The target is a JAB domain-containing protein from Gammaproteobacteria. The site is a long surface loop and its surroundings: shorter loops, helices and strands that offer several hydrophobic side chains.

Target sequence: MTVQKSLKSSNQMTPVQFTSQSLDGLSVYFSEKAVNQLHHYKQTGSKNEAGGFLFGEIQSGGVTIQVVSTPSKADKRSRYGFSWNKHEANKTIQENFKKGLHYLGDWHTHPCSQPIPSLDDTQAIRSTFLDSKHQLNYFIMLILGTKGIEQSYLALTDGKKEYRFDVK

Starting design, a 77-residue minibinder: MTPEELLNPKNPAYRRLLEAFAEEVERRGGRLSREEKAEIGVRVAREQGYSEEEIAIVAKFFALFGAPFLFPQVILN

Co-folded model of the target and the binder:
């Protein structure tokens, strides 16, 4: 029986978990797959900024980011890493929605070990939250640092303020 | 029913809850407050015959994260 529980199943790995003192009872998990996707884009050396969207599943007590979108060749690559075309972004969101994966926020990279959001970063995610059609209570912003997701910045915004989450 | 079973997108009862919720959102227009979403979730769950324990799960879920994760897809602007 124990052998038949597939000791090699990747779905058995413990996901990275973020929690917040400000939003008790709410967790954000990242699957191993999502972490691996993100870590490919760590902005080390002379790499350009990268960015994309966070897609995941909803459960009681939180969400699990299962996959992320990554820069497409159609996107304009800039220092900001998210010059997304509205039509292409919403097409990607629709494709994931059909698979049961929800848009839950965005990610981008900073070329430092412990990133903090700029004012522009904060205003951009707030504006996206306020101006977009949705019924979410929050959007997630992940800023991936060069030392990986556990040293990175994660916050949820309700369009008015940010709620900082930390690795548990 | 466990929270995971109750909130599973493949669960027909949950899909009916989401459909009723989506109809109420269309009727009211705009983005609902966290409290309004929880109120609607409780009402619709009660109408769908959920137990009081299940209703409590729905209310907490809607208040914390925004029940409409399965509601119409996010459309970025």
């Amino acid at each position: 029986m124990t052998v038949q529980k597939s000791l090699k199943s990747s779905n058995q790995m413990t996901p990275v978990q973020f929690t917040s003192q400000s939003l008790d009872g709410l967790s954000v998990y990242f699957s191993e797959k999502a972490v691996n996707q993100l870590h490919h884009y760590k902005q080390t050396g002379s790499k350009n900024e990268a960015g994309g969207f966070l897609f995941g599943e909803i459960q009681s007590g939180g969400v699990t980011i299962q996959v992320v979108s990554t820069p497409s060749k159609a996107d304009k690559r800039s220092r900001y890493g998210f010059s997304w075309n509205k039509h292409e972004a919403n097409k990607t969101i629709q494709e994931n929605f059909k698979k049961g994966l929800h848009y839950l926020g965005d990610w981008h990279t900073h070329p430092c070990s412990q990133p903090i959001p700029s004012l522009d970063d904060t205003q951009a995610i707030r504006s996206t939250f306020l101006d977009s059609k949705h019924q979410l209570n929050y959007f997630i912003m992940l800023i991936l640092g060069t030392k990986g997701i556990e040293q990175s910045y994660l916050a949820l915004t309700d369009g008015k303020k940010e709620y900082r989450f930390d690795v548990k | 029913m466990t929270p995971e079973e109750l909130l599973n997108p493949k669960n027909p009862a949950y899909r009916r809850l989401l459909e009723a919720f989506a109809e109420e959102v269309e009727r009211r227009g705009g983005r609902l407050s966290r409290e309004e979403k929880a109120e609607i979730g409780v009402r619709v769950a009660r109408e769908q015959g959920y137990s009081e324990e299940e209703i409590a799960i729905v209310a907490k879920f809607f208040a914390l994260f925004g029940a409409p994760f399965l509601f119409p897809q996010v459309i970025l602007n």

Every structure and every change in binding described here is computed, not measured.

At the outset, binder residues Arg31 and Lys37 hydrogen bond to the long loop, which spans target Ser132 to Tyr138. The binder's fourth helix rests against target Leu26 and Ile58, and its tail extends toward target Phe53 and Tyr103. Each step mutates the working design, meaning the best binder so far.

Does Gly66→Tyr + Gln73→His raise, lower or preserve predicted binding?

Result: It preserves it, and the working design stays. Gly66, just past the binder's fourth helix, only grazes the target. Tyrosine reaches target Val63, Leu104, Tyr138 and Leu156 and hydrogen bonds to the Tyr138 backbone. In the tail, His73 keeps glutamine's contact with target Phe97 but loses Gln94. The added contacts bring no net gain.

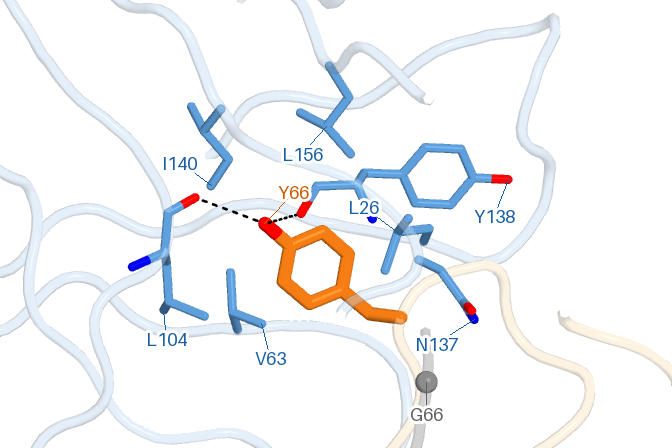
Gly66→Tyr near target Val63, Leu104, Tyr138 and Leu156, with the old side chain overlaid in gray, the new one in orange and target residues in blue. Only one of the repeated predictions is pictured each time, with dashes for its possible hydrogen bonds; only those that persist from model to model count as bonds in the text.

Is predicted binding worse or better with Lys37→Gly + Phe61→Trp + Gln73→Glu?

Result: Worse. Glycine removes the third-helix amine that bonded to target Gln135 and Asn137, tryptophan enlarges a ring lying against target Ile58, and glutamate adds a charge near target Phe97. The variant cannot be placed reliably on the target, so its new contacts are unknown and no single mutation can be blamed.

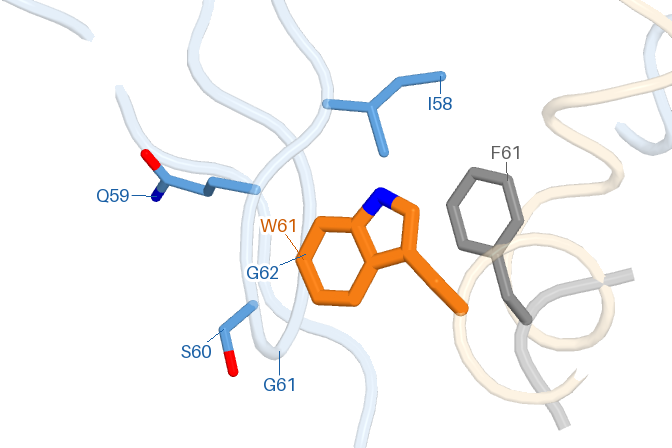
Phe61→Trp beside the target stretch from Ile58 to Gly62.

Is the Phe71→Lys + Val74→Glu variant an improvement over the working design?

Result: Yes, a large predicted improvement, and both mutations carry forward. In the binder's tail, Phe71 lay against target Gln135, and Val74 against target Tyr103, His134 and Leu136. Their charged replacements only skim the surface, while binder Arg31, Lys37 and Leu64 gain contacts. A more polar tail may let the rest settle better, though the two mutations cannot be separated here.

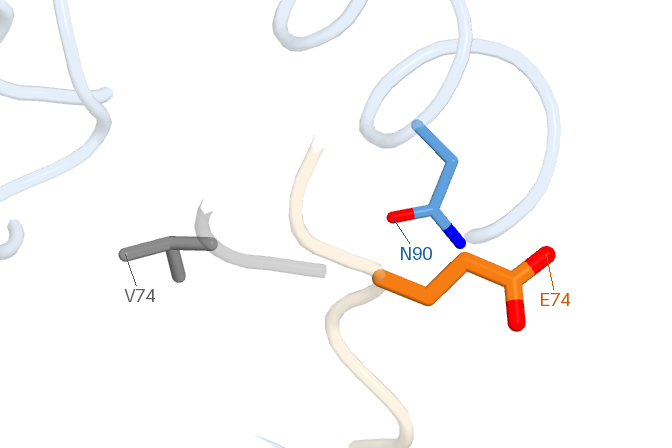
Val74→Glu near target Asn90, with the old binder overlaid on the new pose.

Tighter or looser binding after Tyr14→Met + Ala67→Gln?

Result: Much looser, by prediction. Tyr14, in the binder's second helix, brushed target Ile58, whereas methionine makes no lasting contact. In the loop after the fourth helix, Gln67 presses on target Ile58 and Leu136, which alanine hardly reached. Binder Phe61 and Phe65 both lose contacts, suggesting that the pair of mutations disturbs how that helix sits.

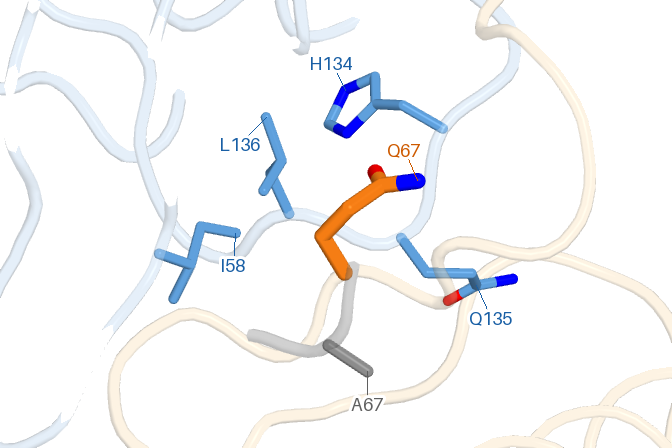
Ala67→Gln among target Ile58, His134, Gln135 and Leu136.

Is the Leu7→Arg + Tyr14→Gly variant a stronger binder?

Result: No, it is predicted to be far weaker. In the first helix, Arg7 trades leucine's contact with target Ser60 for packing and a hydrogen bond at target Ile58. Gly14 has no steady contact, and binder Phe65 comes off Ile58. Both variants lacking Tyr14 fare badly, so its ring may support the binder's fold, but neither changes it alone.

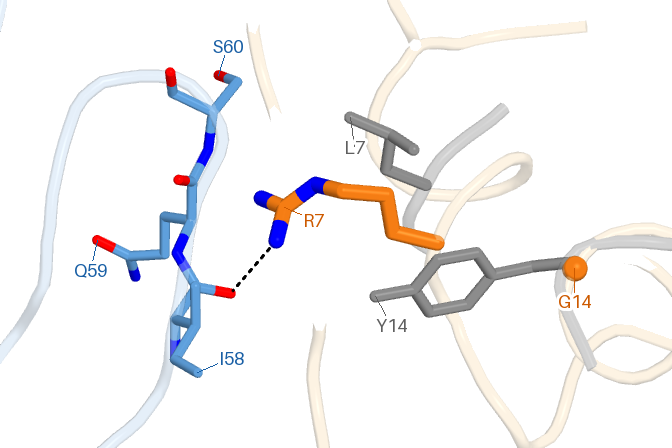
Leu7→Arg + Tyr14→Gly with target Ile58, Gln59 and Ser60, the old binder overlaid on the new pose.

Does the Arg34→Pro variant bind more tightly than the working design?

Result: No, modelled binding is weaker. Arg34, in the binder's third helix, touches target Asn137 and hydrogen bonds to Tyr138. Proline keeps the first contact but has no donor for the second, and binder Phe65 loses target Ile140 and Leu156. Either loss could explain the drop in this particular design.

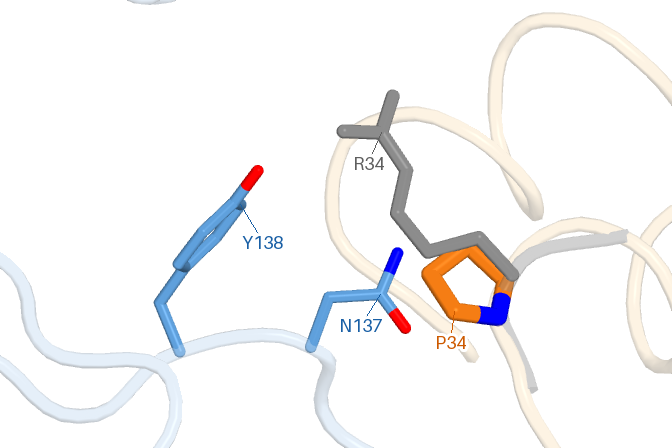
Arg34→Pro next to target Asn137 and Tyr138.

Does Phe69→Ser raise, lower or preserve predicted binding?

Result: It raises it, and Ser69 joins the working design. This binder loop position held a ring against target His102, His134 and Leu136, while serine only brushes target Phe97 and His102. Meanwhile, the backbone of binder Phe62 regains a hydrogen bond to target Asn137. The bulky ring may have hindered a better fit along the target loop.

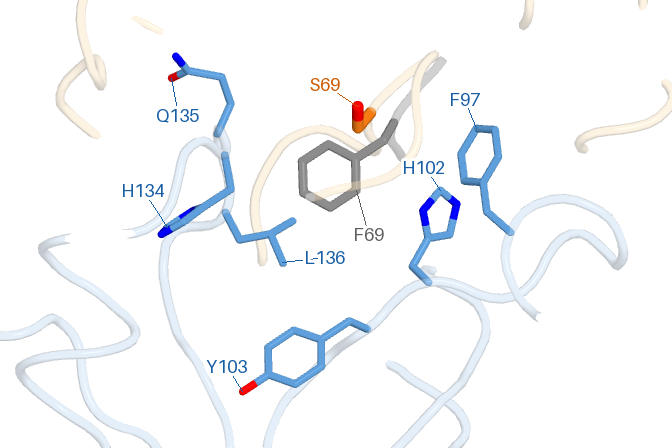
Phe69→Ser amid target Phe97, His102, His134 and Leu136.

Is binding worse or better with Gly30→Arg + Phe65→Val + Glu74→Val?

Result: Neither; the prediction is about the same, so none is kept. In a binder loop, Arg30 loses glycine's backbone bond to target Gln135. In the fourth helix, Val65 gives up broad hydrophobic packing but retains its backbone bond to target Asn137. Position 74 stays peripheral. Opposing effects could be cancelling out.

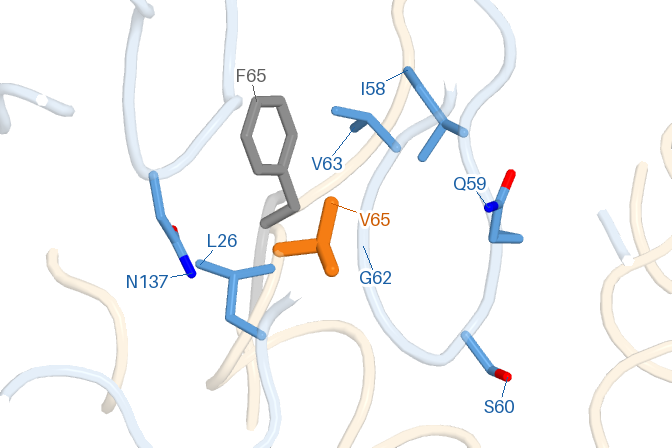
Phe65→Val facing target Leu26, Ile58, Val63 and Asn137.

Is Glu74→Val on its own an improvement over the working design?

Result: No, it is a predicted setback. Both side chains make only glancing contact with target Asn90 and Ser132, although binder Leu76 loses its contact with target Asp131. Glutamate is favored in this setting, but the contacts do little to explain why.

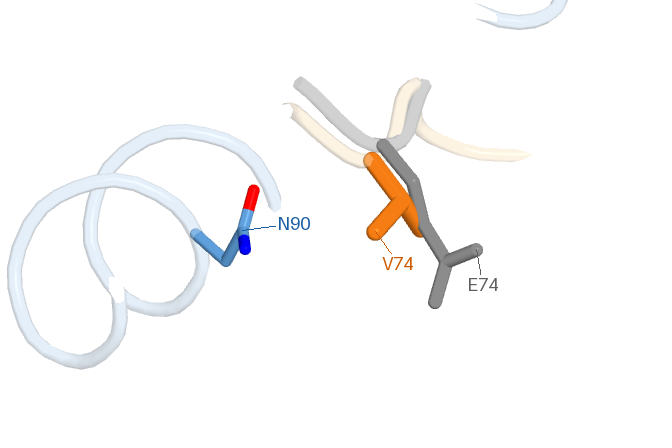
Glu74→Val beside target Asn90.

Tighter or looser binding after Val25→His + Arg31→Trp + Gly66→Tyr?

Result: Far looser in the model. From its binder loop, Arg31 donated hydrogen bonds to the backbone of target Phe129, Leu130 and Ser132, whereas tryptophan merely rests on Phe129. His25, in the second helix, touches target Gln135 as valine did, and Tyr66 makes little contact. Binder Gly30 and Leu32 also lose their bonds to Gln135. Losing arginine's network is a plausible cause, though this step does not isolate it.

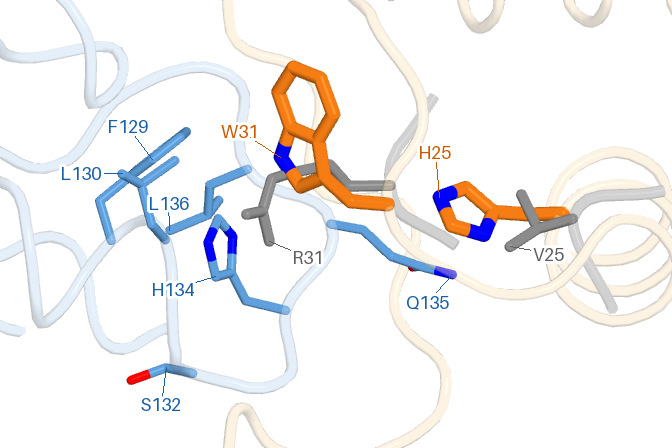
Arg31→Trp + Val25→His along target Phe129, Leu130, Ser132, His134 and Gln135.

Is the variant with only Phe65→Val a stronger binder?

Result: No, it is expected to bind about as well, and the working design is unchanged. Phenylalanine covers a hydrophobic patch that includes target Leu26, Val63, Leu104, Ile140 and Leu156. Valine keeps just the backbone bond to target Asn137. Since so much packing goes at no clear cost, the backbone may matter more here than the ring.

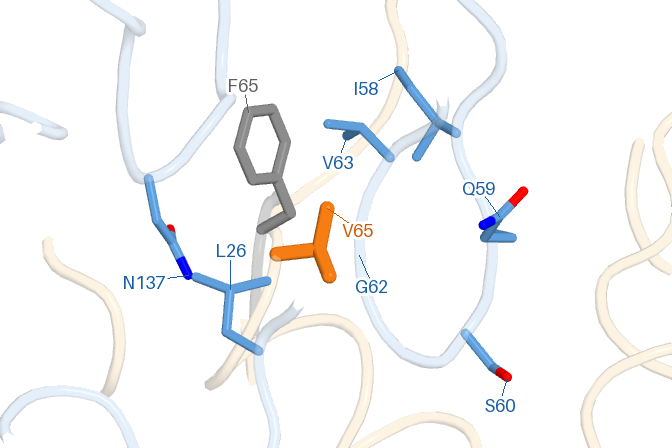
Phe65→Val with target Leu26, Ile58, Val63 and Asn137.

Does the Arg34→Pro + Phe65→Val + Glu74→Val variant bind more tightly than the working design?

Result: Yes, it is predicted to bind more tightly, and all three carry forward. Singly, two were harmful and one was neutral. Pro34 again lacks the bond to target Tyr138, Val65 keeps only its backbone bond to target Asn137, and Val74 barely reaches the target, so the contacts do not explain the gain. Perhaps proline is easier to accommodate once the large ring at binder position 65 is gone, though Ser69 was also absent when proline was tried alone.

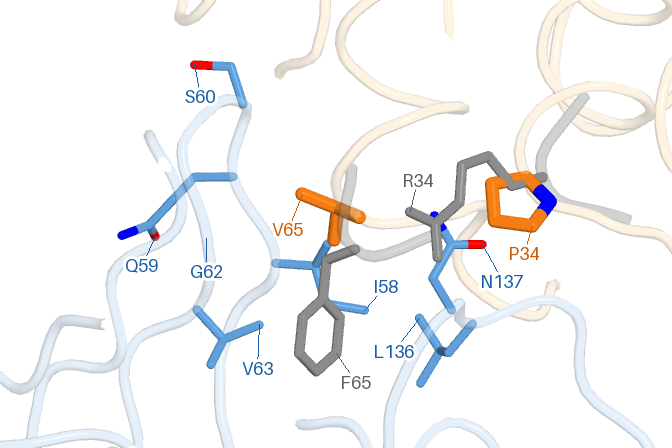
Phe65→Val + Arg34→Pro near target Ile58, Val63, Leu136 and Asn137.

Does Leu32→Val + Ile75→Val raise, lower or preserve computed binding?

Result: It preserves it, and neither is adopted. Binder loop position 32 just grazes target Gln135 either way. In the tail, Val75 loses isoleucine's contacts with target Ile93, Tyr103 and Thr128, yet still meets Phe53 and bonds through its backbone to Asn90. A smaller branched side chain seems adequate.

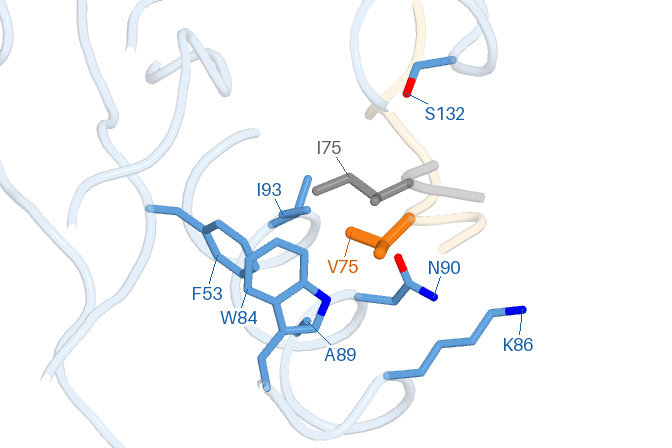
Ile75→Val among target Phe53, Trp84, Asn90 and Ile93.

Is binding worse or better with Leu32→Phe + Leu70→Met?

Result: Neither; predicted binding holds steady, as does the working design. Before and after, binder position 32 only brushes target Gln135, and position 70 only brushes target Phe97. These loop residues probably tolerate hydrophobic swaps because they lie at the rim of the interface.

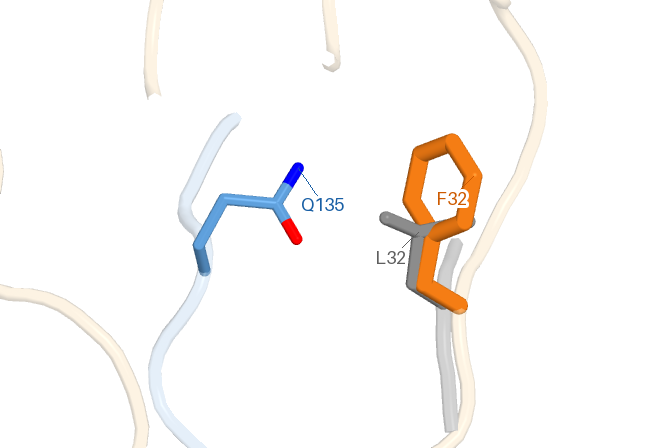
Leu32→Phe next to target Gln135.

Is the Phe21→Tyr + Arg31→Asp + Gln73→Phe variant an improvement over the working design?

Result: No, predicted binding declines. Tyr21, in the second helix, keeps the contact with target Gln135. Asp31 forms a salt bridge with target Lys160 but cannot donate arginine's hydrogen bonds. Phe73 exchanges a bond to the target Tyr103 backbone for wider packing that takes in Ile93 and Phe139, and binder Lys37 lets go of target Gln135. The new contacts apparently fail to repay the lost hydrogen bonds.

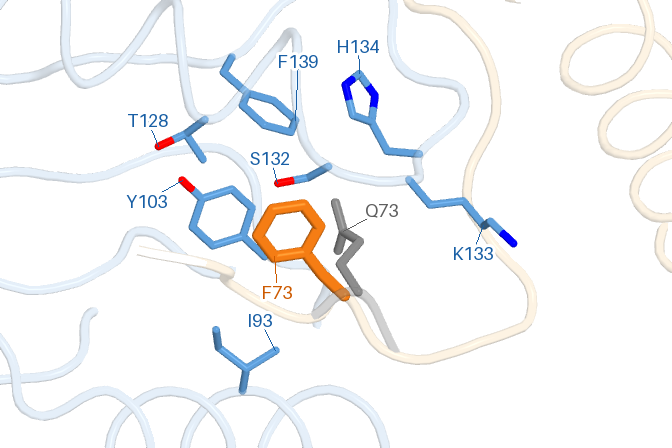
Gln73→Phe surrounded by target Ile93, Tyr103, Thr128, Ser132 and Phe139.

Tighter or looser binding after Gly66→Ser?

Result: Much looser, as modelled. Serine adds a hydrogen bond to the backbone of target Gln135, which glycine hardly touched. However, binder Phe21 and Lys37 stop packing against Gln135, and Lys37 loses its bond to target Leu136. Glycine's small size or flexibility may let these neighbors fit. Tyrosine was tolerated here in the first step, perhaps because its extra packing compensated in that design.

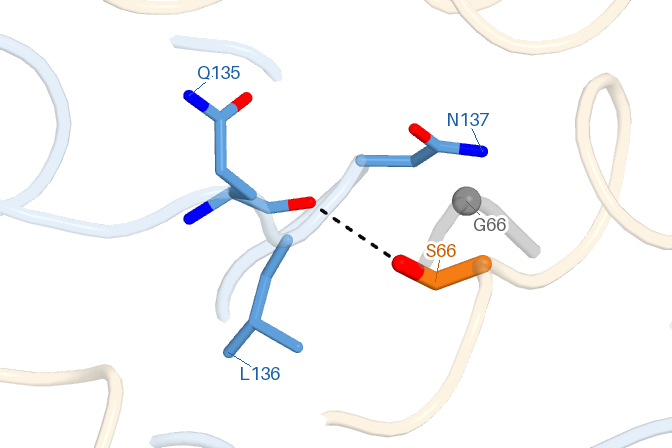
Gly66→Ser beside target Gln135, Leu136 and Asn137.

Is the Lys37→Ser + Leu70→Met variant a stronger binder?

Result: No, its predicted binding is far weaker. Lys37 reaches the backbone of target Gln135 and Leu136 and also bonds to Asn137, while the short serine scarcely touches Asn137. Met70, like leucine, only skims target Phe97. Because Leu70→Met was tolerated in an earlier pair, losing lysine is the likelier cause.

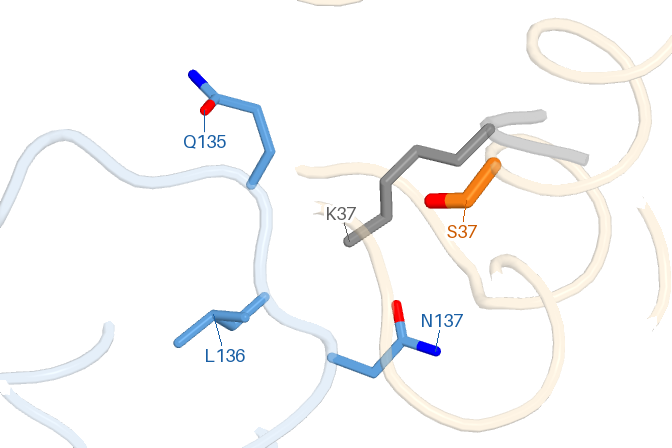
Lys37→Ser opposite target Gln135, Leu136 and Asn137.

The best design overall is the starting binder with Arg34→Pro + Phe65→Val + Phe69→Ser + Phe71→Lys, position 74 having returned to valine. It is predicted to bind far better than the start, and its interface is modelled with confidence.

Final sequence: MTPEELLNPKNPAYRRLLEAFAEEVERRGGRLSPEEKAEIGVRVAREQGYSEEEIAIVAKFFALVGAPSLKPQVILN

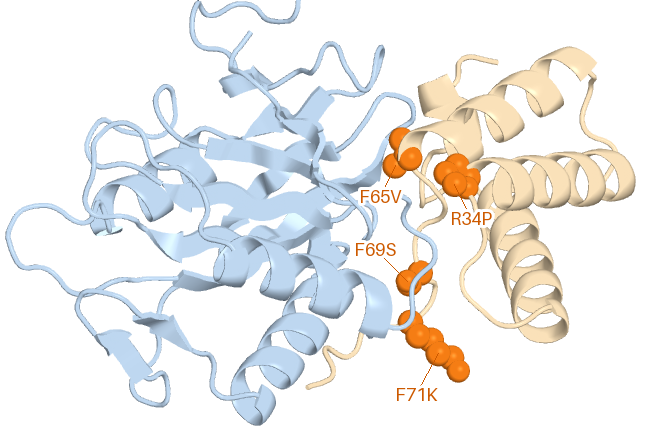
The final complex, with the target in pale blue, the binder in pale orange and side chains that differ from the start as orange spheres.

The predictions favor a binder that hydrogen bonds along the target from Phe129 to Asn137, largely to its backbone. Long, positively charged donors suit that job, and binder Arg31 and Lys37 appear to carry it: every variant replacing either does worse, although each includes other mutations. The backbone of binder residues 62 to 65 holds target Asn137, while binder Phe21 and Val25 pack against target Gln135.

Hydrophobic contacts flank this polar center, with binder Phe61 on target Ile58, binder Leu64 on target Leu26, and a branched side chain at binder position 75 on target Phe53. In the loop after the fourth helix, the predictions favor small or polar residues: glycine at 66, serine at 69 and, less certainly, alanine at 67 and lysine at 71.

They argue against replacing the binder's Arg31, Lys37 or Tyr14, and against adding contacts at the expense of existing bonds to the target loop. Pro34, Val65 and Val74 are favored only as a set, so a mutation that disappoints alone can still be worth testing in combination.